Interviewer: The site on this DUF4303 domain-containing protein from Paenibacillus mixes acidic loops with aromatic side chains. How can an antibody cover both without burying unpaired charge?

The target: MVEELKKEIINELINLIPKAVSEIDKPHNDKVCFIALYRDDYDPLVSLIQLGLVKYRQECFESSGFSFNSGEQPAKYQNDLTDEKLKEKEKLLISMLNPDDYYGEWWKQTEKIMFEVSMRLNEYEWNEILDISDDFIVFVDWEAWEGDLSVSVPKEKIENLIKKGLYDEKFIKKSDE

The starting Fv, with each chain numbered sequentially: VH: EVQLQQSGAELVKPGASVKLSCTASGFKLTDYAVHWVKQRPEQGLEWIGRITASKRFSKYDPKFQGKATITADTSSNSAYLQLSSLTSEDTAVYYCSRDGRDPRLAYWGQGTLVTVSA VL: DIQMTQSPSSLSASLGGKVTITCKASQDFTIFMAWYQHKPGKGPRLLIHYLSKLQPGIPSRFSGSGSGRDYSFSISNLEPEDIATYYCLQYFFMATFGGGTKLEIK

Computed backbone of the complex, before any changes:
């Protein structure tokens, strides 16, 4: 029951996120280098979808030493998900989990869903709907995120970013995979 | 100490717009969501929407889509509520509130009265 | 999208007494329930969050409980300063307040 619902949600997100991205006005003079999938405790799956552009990624790195602060990107290139069927499944999932703790099982399970969704969306054919850079990634962030890409981005893509000087391995948490 | 200081009362004409401010002290606006809540005379509280200032991202109750615009200015540590095309239905006290991480809408401003009168 | 039906809309009670206010949710799920006290000329005051957790500084004579769709809030040993309007709030997705309960003390 819970596992079937989680699989349904993952499959729906894989379809809905590219659709929401396609609704965003396309940048004309820059390439898209990331999609950030922001989650919060109001929308623990996806609260905001933000495109990252190469120009602004460079500006972020120069100002702070970190390339992937989606909040430094233009708000013009963002969207949310408004699909009512998905939201009802999200509510059902959370009600089926133990909600006794504020950041308990409901938070952990929605996190795992989004990490899997992000991993799979890194293999999506984005060049059909976006003009992407060769170092393009999809990642998940949230309020307490400290910049660890390894939880939501394939390892080889992270290695490429490190090689290009765009990401510092100090942001990868040492505890495990 | 966490405080939310709201701008003073407004008397405005129908059809005009008004912009209310909420200035934070004791915390950075970029660290917490800020909400706006409406209370019409002799009526209950209505949630208008929220802003996540660090993402420059606002969400609204559908009833306030097109009526309300929530913005923030991180340099002045202030959030704003703009109300457009004012009618008598917009006469209300408007509150800003900050999330607490665990408790929601934990800290509140004193409220701003908006009166829409011909 | 969750509707909150709060009752009663007003009530009157004696000093030292106990009152109970209820909120009914339109859907069976919410544990993200809060209760507020609101006095004229001031911002609402958070009393209880996450169904039953008292805010720091709030007396233990305030309590909250519930499950399913039915939630209640009680004030025992009523004091004159408890004259106020009380609201429930569900805050999982979009925040939704109940209609409020005016409390008067004789």
């Amino acid at each position: 029951m819970v596992e079937e619902l989680k699989k349904e949600i993952i499959n729906e997100l894989i379809n809905l996120i590219p659709k929401a991205v396609s609704e965003i006005d396309k940048p004309h003079n820059d390439k898209v280098c990331f999609i950030a999938l922001y989650r919060d405790d109001y929308d623990p799956l996806v609260s905001l979808i933000q495109l990252g552009l190469v120009k602004y990624r460079q500006e972020c790195f120069e100002s702070s030493g970190f390339s992937f602060n989606s909040g430094e990107q233009p708000a013009k290139y963002q969207n949310d998900l408004t699909d009512e069927k998905l939201k009802e499944k999200e509510k059902l999932l959370i009600s089926m989990l133990n909600p006794d703790d504020y950041y308990g099982e409901w938070w952990k399970q929605t996190e795992k869903i989004m990490f899997e969704v992000s991993m799979r969306l890194n293999e999506y054919e984005w060049n059909e709907i976006l003009d992407i850079s060769d170092d393009f990634i999809v990642f998940v962030d949230w309020e307490a995120w400290e910049g660890d890409l390894s939880v939501s981005v394939p390892k080889e893509k992270i290695e490429n970013l490190i090689k290009k000087g765009l990401y510092d391995e100090k942001f990868i948490k040492k505890s495990d995979e | 100490e966490v405080q939310l200081q709201q701008s003073g009362a407004e008397l405005v004409k129908p059809g005009a717009s008004v912009k209310l401010s909420c200035t934070a002290s004791g915390f950075k606006l970029t660290d917490y969501a800020v909400h706006w809540v409406k209370q019409r005379p002799e009526q209950g509280l209505e949630w208008i929407g929220r802003i996540t200032a660090s993402k420059r991202f606002s969400k609204y109750d559908p009833k306030f889509q097109g009526k309300a615009t929530i913005t923030a200015d991180t340099s002045s540590n202030s959030a704003y509520l703009q109300l457009s095309s004012l009618t008598s239905e917009d006469t209300a006290v408007y509150y800003c509130s900050r999330d607490g991480r665990d408790p929601r809408l934990a800290y509140w401003g004193q409220g701003t009265l908006v009166t829409v009168s011909a | 999208d969750i509707q909150m039906t709060q009752s009663p809309s007003s009530l009157s009670a004696s000093l030292g007494g106990k009152v109970t206010i209820t909120c009914k949710a339109s859907q069976d799920f919410t544990i993200f329930m809060a209760w507020y006290q609101h006095k004229p000329g001031k911002g609402p005051r958070l009393l209880i969050h996450y169904l039953s957790k008292l805010q720091p500084g709030i007396p233990s004579r305030f309590s909250g409980s519930g499950s399913g769709r039915d939630y209640s809030f009680s004030i025992s040993n009523l004091e004159p300063e408890d004259i106020a309007t009380y609201y429930c709030l569900q805050y999982f997705f979009m925040a939704t307040f109940g209609g409020g309960t005016k409390l008067e003390i004789k």

Designer: Every structure and binding effect here is a model's prediction, untested by any assay.

Interviewer: The first trial puts asparagine in place of heavy-chain Asp99, which hydrogen-bonds to target Tyr42, and histidine in place of light-chain Phe93, which lies against target Tyr42, Asp43, Glu90 and Lys91. What is predicted for complex formation?

Designer: It is strongly disfavoured, with no reliable pose to inspect. Both mutations may disturb the surroundings of target Tyr42, but their effects are inseparable.

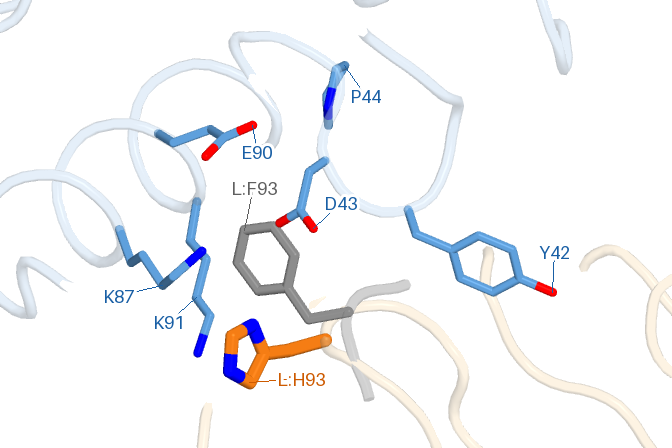
Histidine in place of light-chain Phe93, overlaid on the earlier pose near target Tyr42, Asp43, Glu90 and Lys91, with the old side chain gray, the new orange and the target blue. Throughout, dashed lines are the polar contacts of just the one model drawn; some don't hold up in repeat predictions, and the text doesn't count them.

Interviewer: Back on the starting design, take tryptophan in place of heavy-chain Asp102, methionine in place of light-chain Ile31 and valine in place of light-chain Phe92. The originals touch target Tyr102, Pro99, and Lys91 with Ile94, respectively. Does this favour binding?

Designer: The prediction strongly disfavours it. Tryptophan retains its contact and methionine adds target Asp100, but valine loses hold, perhaps being too short to reach the target helix.

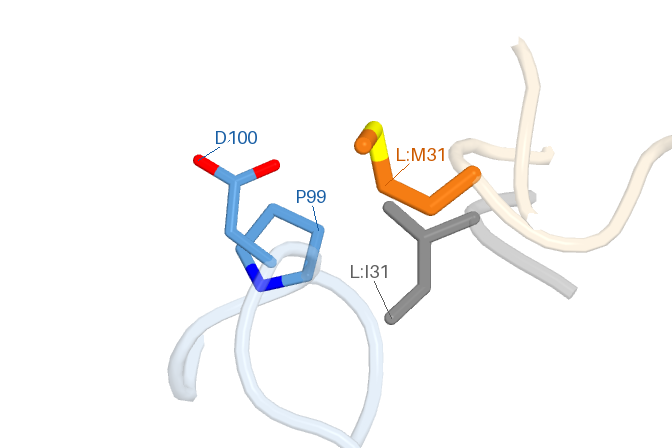
Methionine in place of light-chain Ile31, with target Pro99 and Asp100.

Interviewer: Next comes tyrosine in place of heavy-chain Phe57, which rests on target Ser47 and Leu48. With it come proline in place of heavy-chain Asp102, against target Tyr102, and histidine in place of light-chain Tyr91, which grazes target Tyr42 and Tyr102. Does binding survive intact?

Designer: Yes, and it is predicted to improve, making this the current lead. Tyrosine hydrogen-bonds to the target's Ser47 backbone, while the other two keep similar contacts. That bond, or proline stiffening CDR-H3, may outweigh the loss of salt bridges to target Asp43.

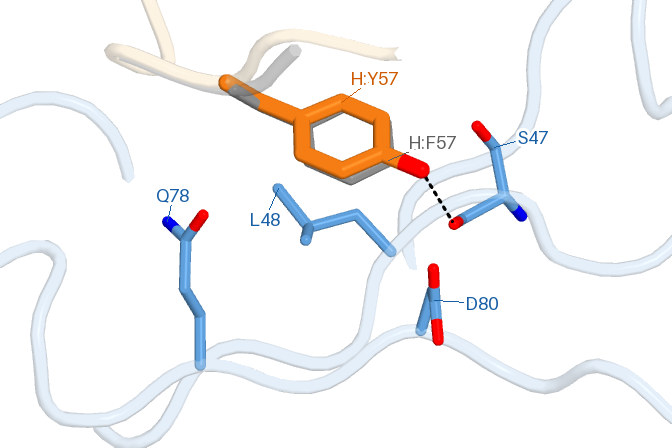
Tyrosine in place of heavy-chain Phe57, with target Ser47, Leu48, Gln78 and Asp80.

Interviewer: Now phenylalanine in place of that heavy-chain Tyr57, and arginine in place of light-chain Tyr50, which hydrogen-bonds to target Trp106 and the backbone of Asp101 and Tyr102. What do you predict for the complex?

Designer: Its formation is heavily disfavoured. Both positions lose their hydrogen bonds, and arginine only leans on target Tyr102. The bridges to target Asp43 return, so charge pairing apparently cannot compensate.

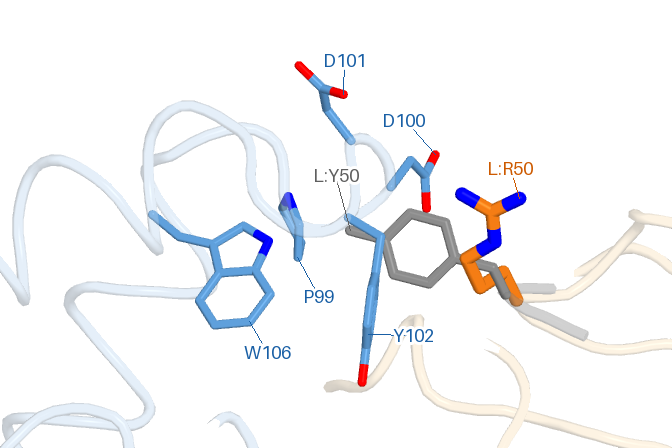
Arginine in place of light-chain Tyr50, with target Asp101, Tyr102 and Trp106.

Interviewer: Is binding favoured by tryptophan in place of heavy-chain His35, which hydrogen-bonds to target Tyr42, plus leucine in place of light-chain His91, which brushes target Tyr42 and Tyr102?

Designer: It is predicted to be much weaker. Neither newcomer holds the target, the pose shifts, and heavy-chain Asp99 also loses its bond to target Tyr42. Tryptophan may be too bulky here.

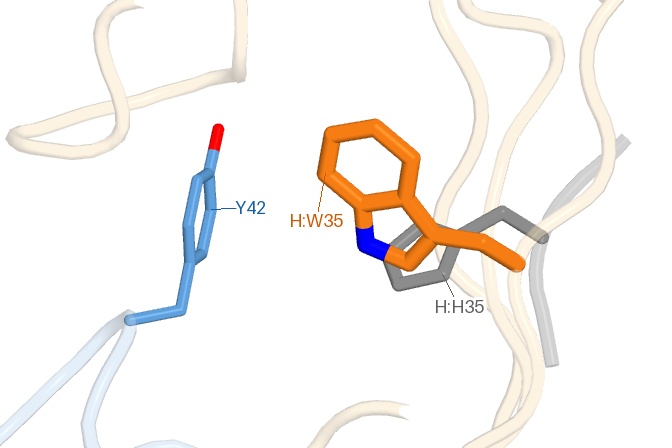
Tryptophan in place of heavy-chain His35, with target Tyr42.

Interviewer: Consider threonine in place of heavy-chain Pro102 and phenylalanine in place of light-chain Ile31, which touch target Tyr102 and Pro99 respectively. Add tyrosine in place of light-chain Phe93, which meets target Asp43 and Lys87 and shares a backbone hydrogen bond with Tyr42. Does binding stay intact?

Designer: No, it weakens in the model. The first two keep their partners, but tyrosine retains only target Lys87. The lost backbone bond or a looser CDR-H3 could be responsible.

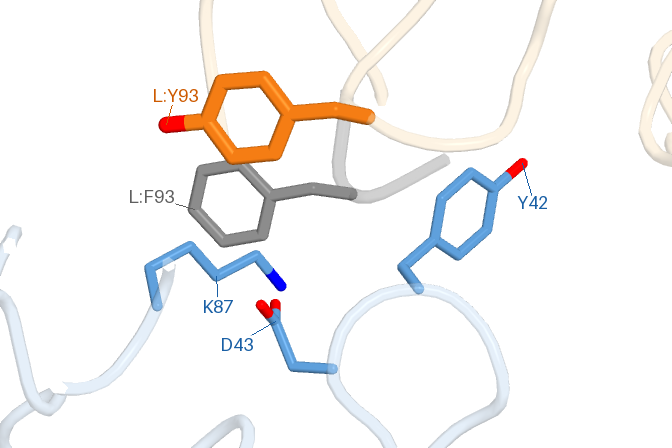
Tyrosine in place of light-chain Phe93, with target Tyr42, Asp43 and Lys87.

Interviewer: Predict complex formation with tryptophan again in place of heavy-chain His35, target Tyr42's partner, and isoleucine in place of heavy-chain Pro102, which rests on target Tyr102.

Designer: It is predicted to be sharply disfavoured. The antibody docks differently, with isoleucine against target Cys60 and Glu72 and tryptophan making no lasting contact. Both variants with this tryptophan move, suggesting that it disrupts the fit around target Tyr42.

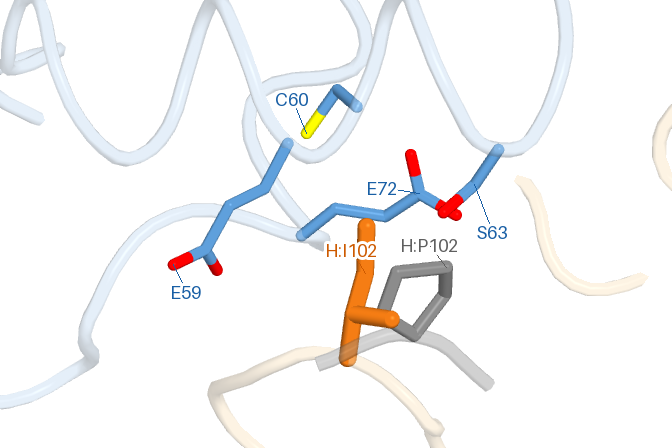
Isoleucine in place of heavy-chain Pro102, with the old binder overlaid on the new pose near target Cys60 and Glu72.

Interviewer: Take alanine in place of heavy-chain Ser58 and glutamate in place of heavy-chain Gly100, neither of which holds the target. Is binding favoured or disfavoured?

Designer: Favoured, by prediction, so this becomes the current lead. Neither new residue engages the target, but heavy-chain Tyr57, Pro102 and Pro103 gain packing on target Ser47, Tyr103 and Asp41 respectively. Heavy-chain Arg104 lets go of target Asp41 and Tyr42. The effect is presumably indirect, through loop shape.

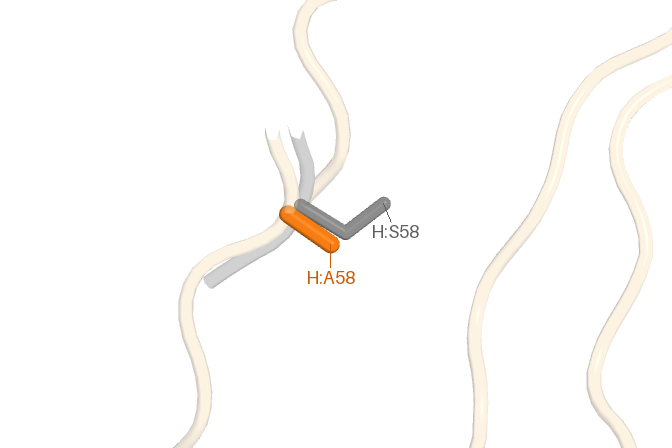
Alanine in place of heavy-chain Ser58, with no target residue close enough to draw.

Interviewer: In heavy-chain CDR-H1, take isoleucine in place of Leu29, lysine in place of Asp31 and methionine in place of Val34. Only the aspartate even grazes the target, at Glu143. Does binding survive?

Designer: It is predicted to remain about the same, and the current lead stands. Lysine also only skims target Glu143, probably too loosely for the charge reversal to matter.

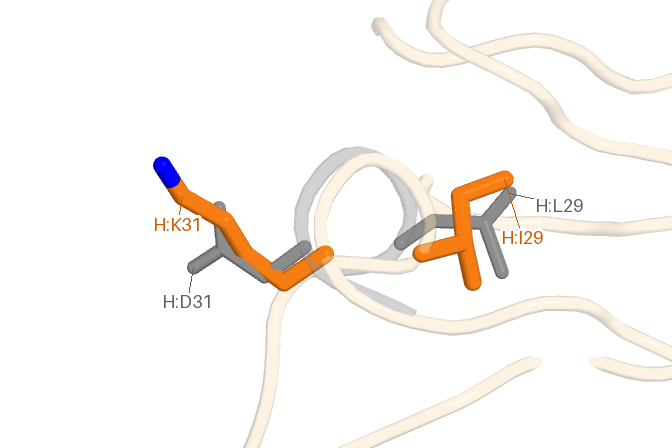
Lysine in place of heavy-chain Asp31 and isoleucine in place of Leu29, with no target residue close enough to draw.

Interviewer: Light-chain Phe92 covers target Tyr42, Pro44, Ile94 and Trp106, while light-chain Phe93 meets target Tyr42, Asp43, Lys87, Glu90 and Lys91. What is predicted with tryptophan in place of Phe92 and aspartate in place of Phe93?

Designer: Complex formation is essentially unaffected, so the lead stays. Tryptophan lies on target Lys91 and Ile94, and aspartate pairs with that lysine. Heavy-chain salt bridges form to target Asp40 and Asp43, perhaps offsetting reduced packing and the lost bond between heavy-chain His35 and target Tyr42.

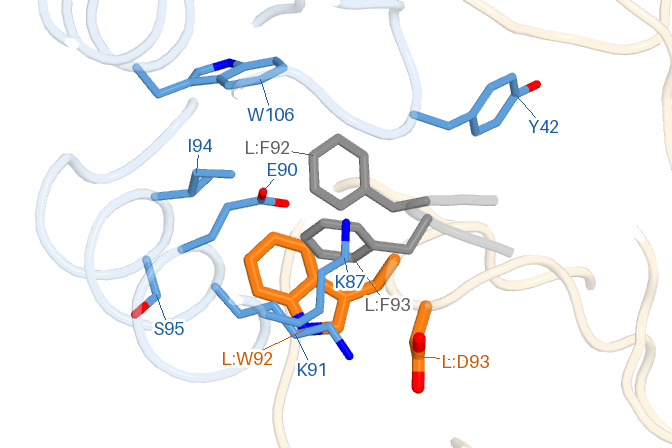
Tryptophan in place of light-chain Phe92 and aspartate in place of Phe93, with target Tyr42, Lys91 and Ile94.

Interviewer: Do isoleucine in place of heavy-chain Leu29, aspartate in place of heavy-chain Ala106 and leucine in place of light-chain Met33 favour binding or disfavour it? None of the originals grips the target.

Designer: Neither, the prediction suggests, and the lead is kept. The replacements make no stable contact either, which likely explains the tolerance.

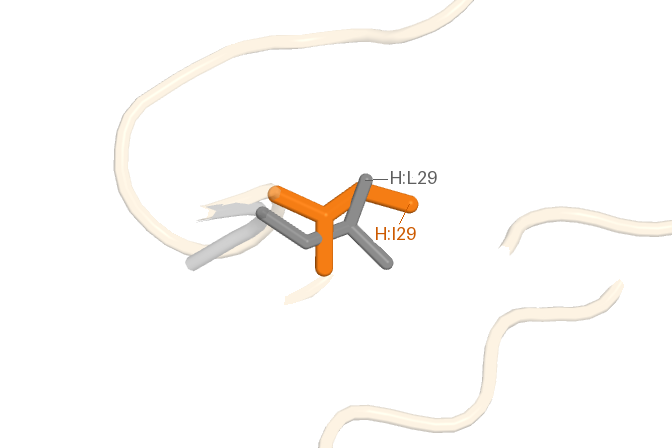
Isoleucine in place of heavy-chain Leu29, with no target residue close enough to draw.

Interviewer: Next is methionine in place of heavy-chain Arg50, which rests on target Tyr42, and threonine in place of heavy-chain Ser54, which skims target Gly71 and Glu143. Add alanine in place of light-chain Phe93, between target Tyr42 and the Lys91 helix. Does binding hold?

Designer: No, predicted binding weakens greatly. Methionine loses contact, threonine and alanine merely graze the target, and the pose shifts, pulling heavy-chain His35 off target Tyr42. Removing several of that ring's neighbours is a plausible cause.

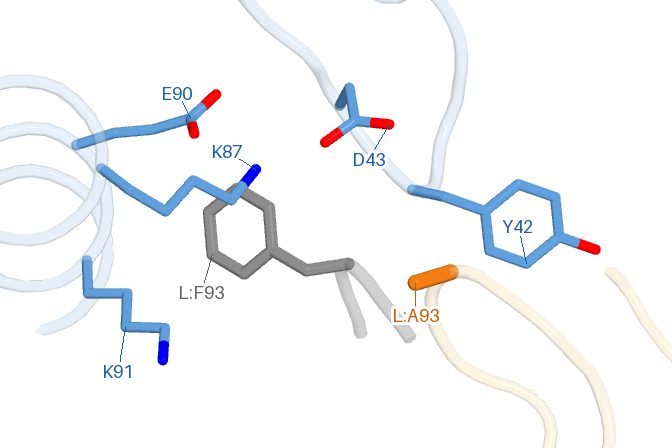
Alanine in place of light-chain Phe93, with target Tyr42, Asp43, Lys87, Glu90 and Lys91.

Interviewer: On the heavy chain, take lysine in place of Asp31, glutamine in place of Arg104 and aspartate in place of Ala106. Only Asp31 brushes the target, at Glu143. How does the complex fare?

Designer: Its formation is predicted to be about unchanged, leaving the lead in place. None of the replacements engages the target. Heavy-chain Arg101 trades its bridge with target Glu143 for one with Asp41 and a bond to Tyr103, seemingly an even exchange.

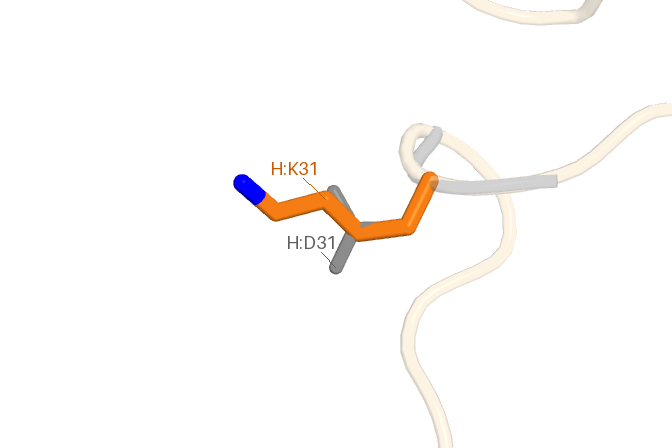
Lysine in place of heavy-chain Asp31, with no target residue close enough to draw.

Interviewer: Do those same mutations at heavy-chain Asp31 and Arg104 favour binding alongside arginine in place of heavy-chain Lys28, which has no firm target contact?

Designer: They seem neutral in the prediction. All three new side chains stay clear of the target, so their charges probably matter little.

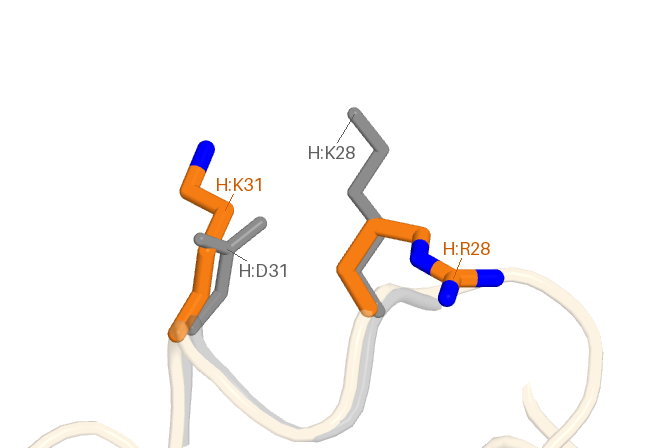
Lysine in place of heavy-chain Asp31 and arginine in place of Lys28, with no target residue close enough to draw.

Interviewer: Which design comes out best?

Designer: The current lead, predicted to bind far better than the start, with a confidently modelled interface. It carries heavy-chain Tyr57, Ala58, Glu100 and Pro102, and light-chain His91.

Its sequence: VH: EVQLQQSGAELVKPGASVKLSCTASGFKLTDYAVHWVKQRPEQGLEWIGRITASKRYAKYDPKFQGKATITADTSSNSAYLQLSSLTSEDTAVYYCSRDERPPRLAYWGQGTLVTVSA VL: DIQMTQSPSSLSASLGGKVTITCKASQDFTIFMAWYQHKPGKGPRLLIHYLSKLQPGIPSRFSGSGSGRDYSFSISNLEPEDIATYYCLQHFFMATFGGGTKLEIK

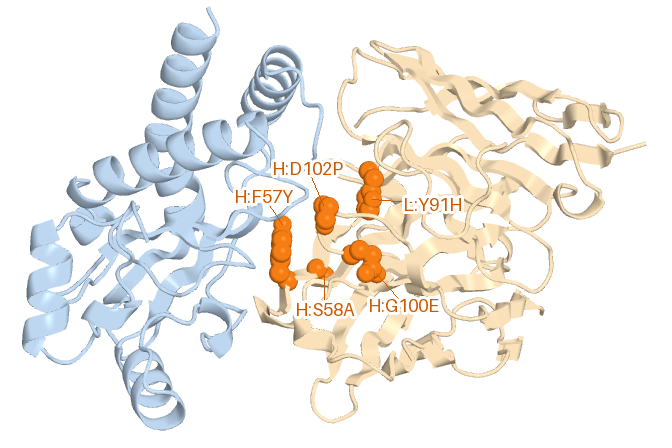
The final complex, with the target pale blue, the binder pale orange and side chains that differ from the start as orange spheres.

Interviewer: What does this target want from a binder?

Designer: The predictions favour enclosing target Tyr42, with hydrogen bonds from heavy-chain His35 and Asp99 and packing from heavy-chain Arg50 and Pro103. They favour a large aromatic at light-chain 92, against target Ile94. Phenylalanine suits light-chain 93, though aspartate is tolerated beside tryptophan at 92.

Target Tyr102 appears suited to heavy-chain Pro102 and light-chain Tyr50, and the target's Ser47 backbone to heavy-chain Tyr57. Heavy-chain Lys55, Lys59 and Arg101 pair with target Asp141, Asp80 and Glu143, but extra salt bridges do not reliably help.

Since mutations always come in groups, individual roles remain inferences. The predictions argue against tryptophan at heavy-chain 35, arginine at light-chain 50, small hydrophobic residues at light-chain 92 or 93, and stripping away the contacts around target Tyr42.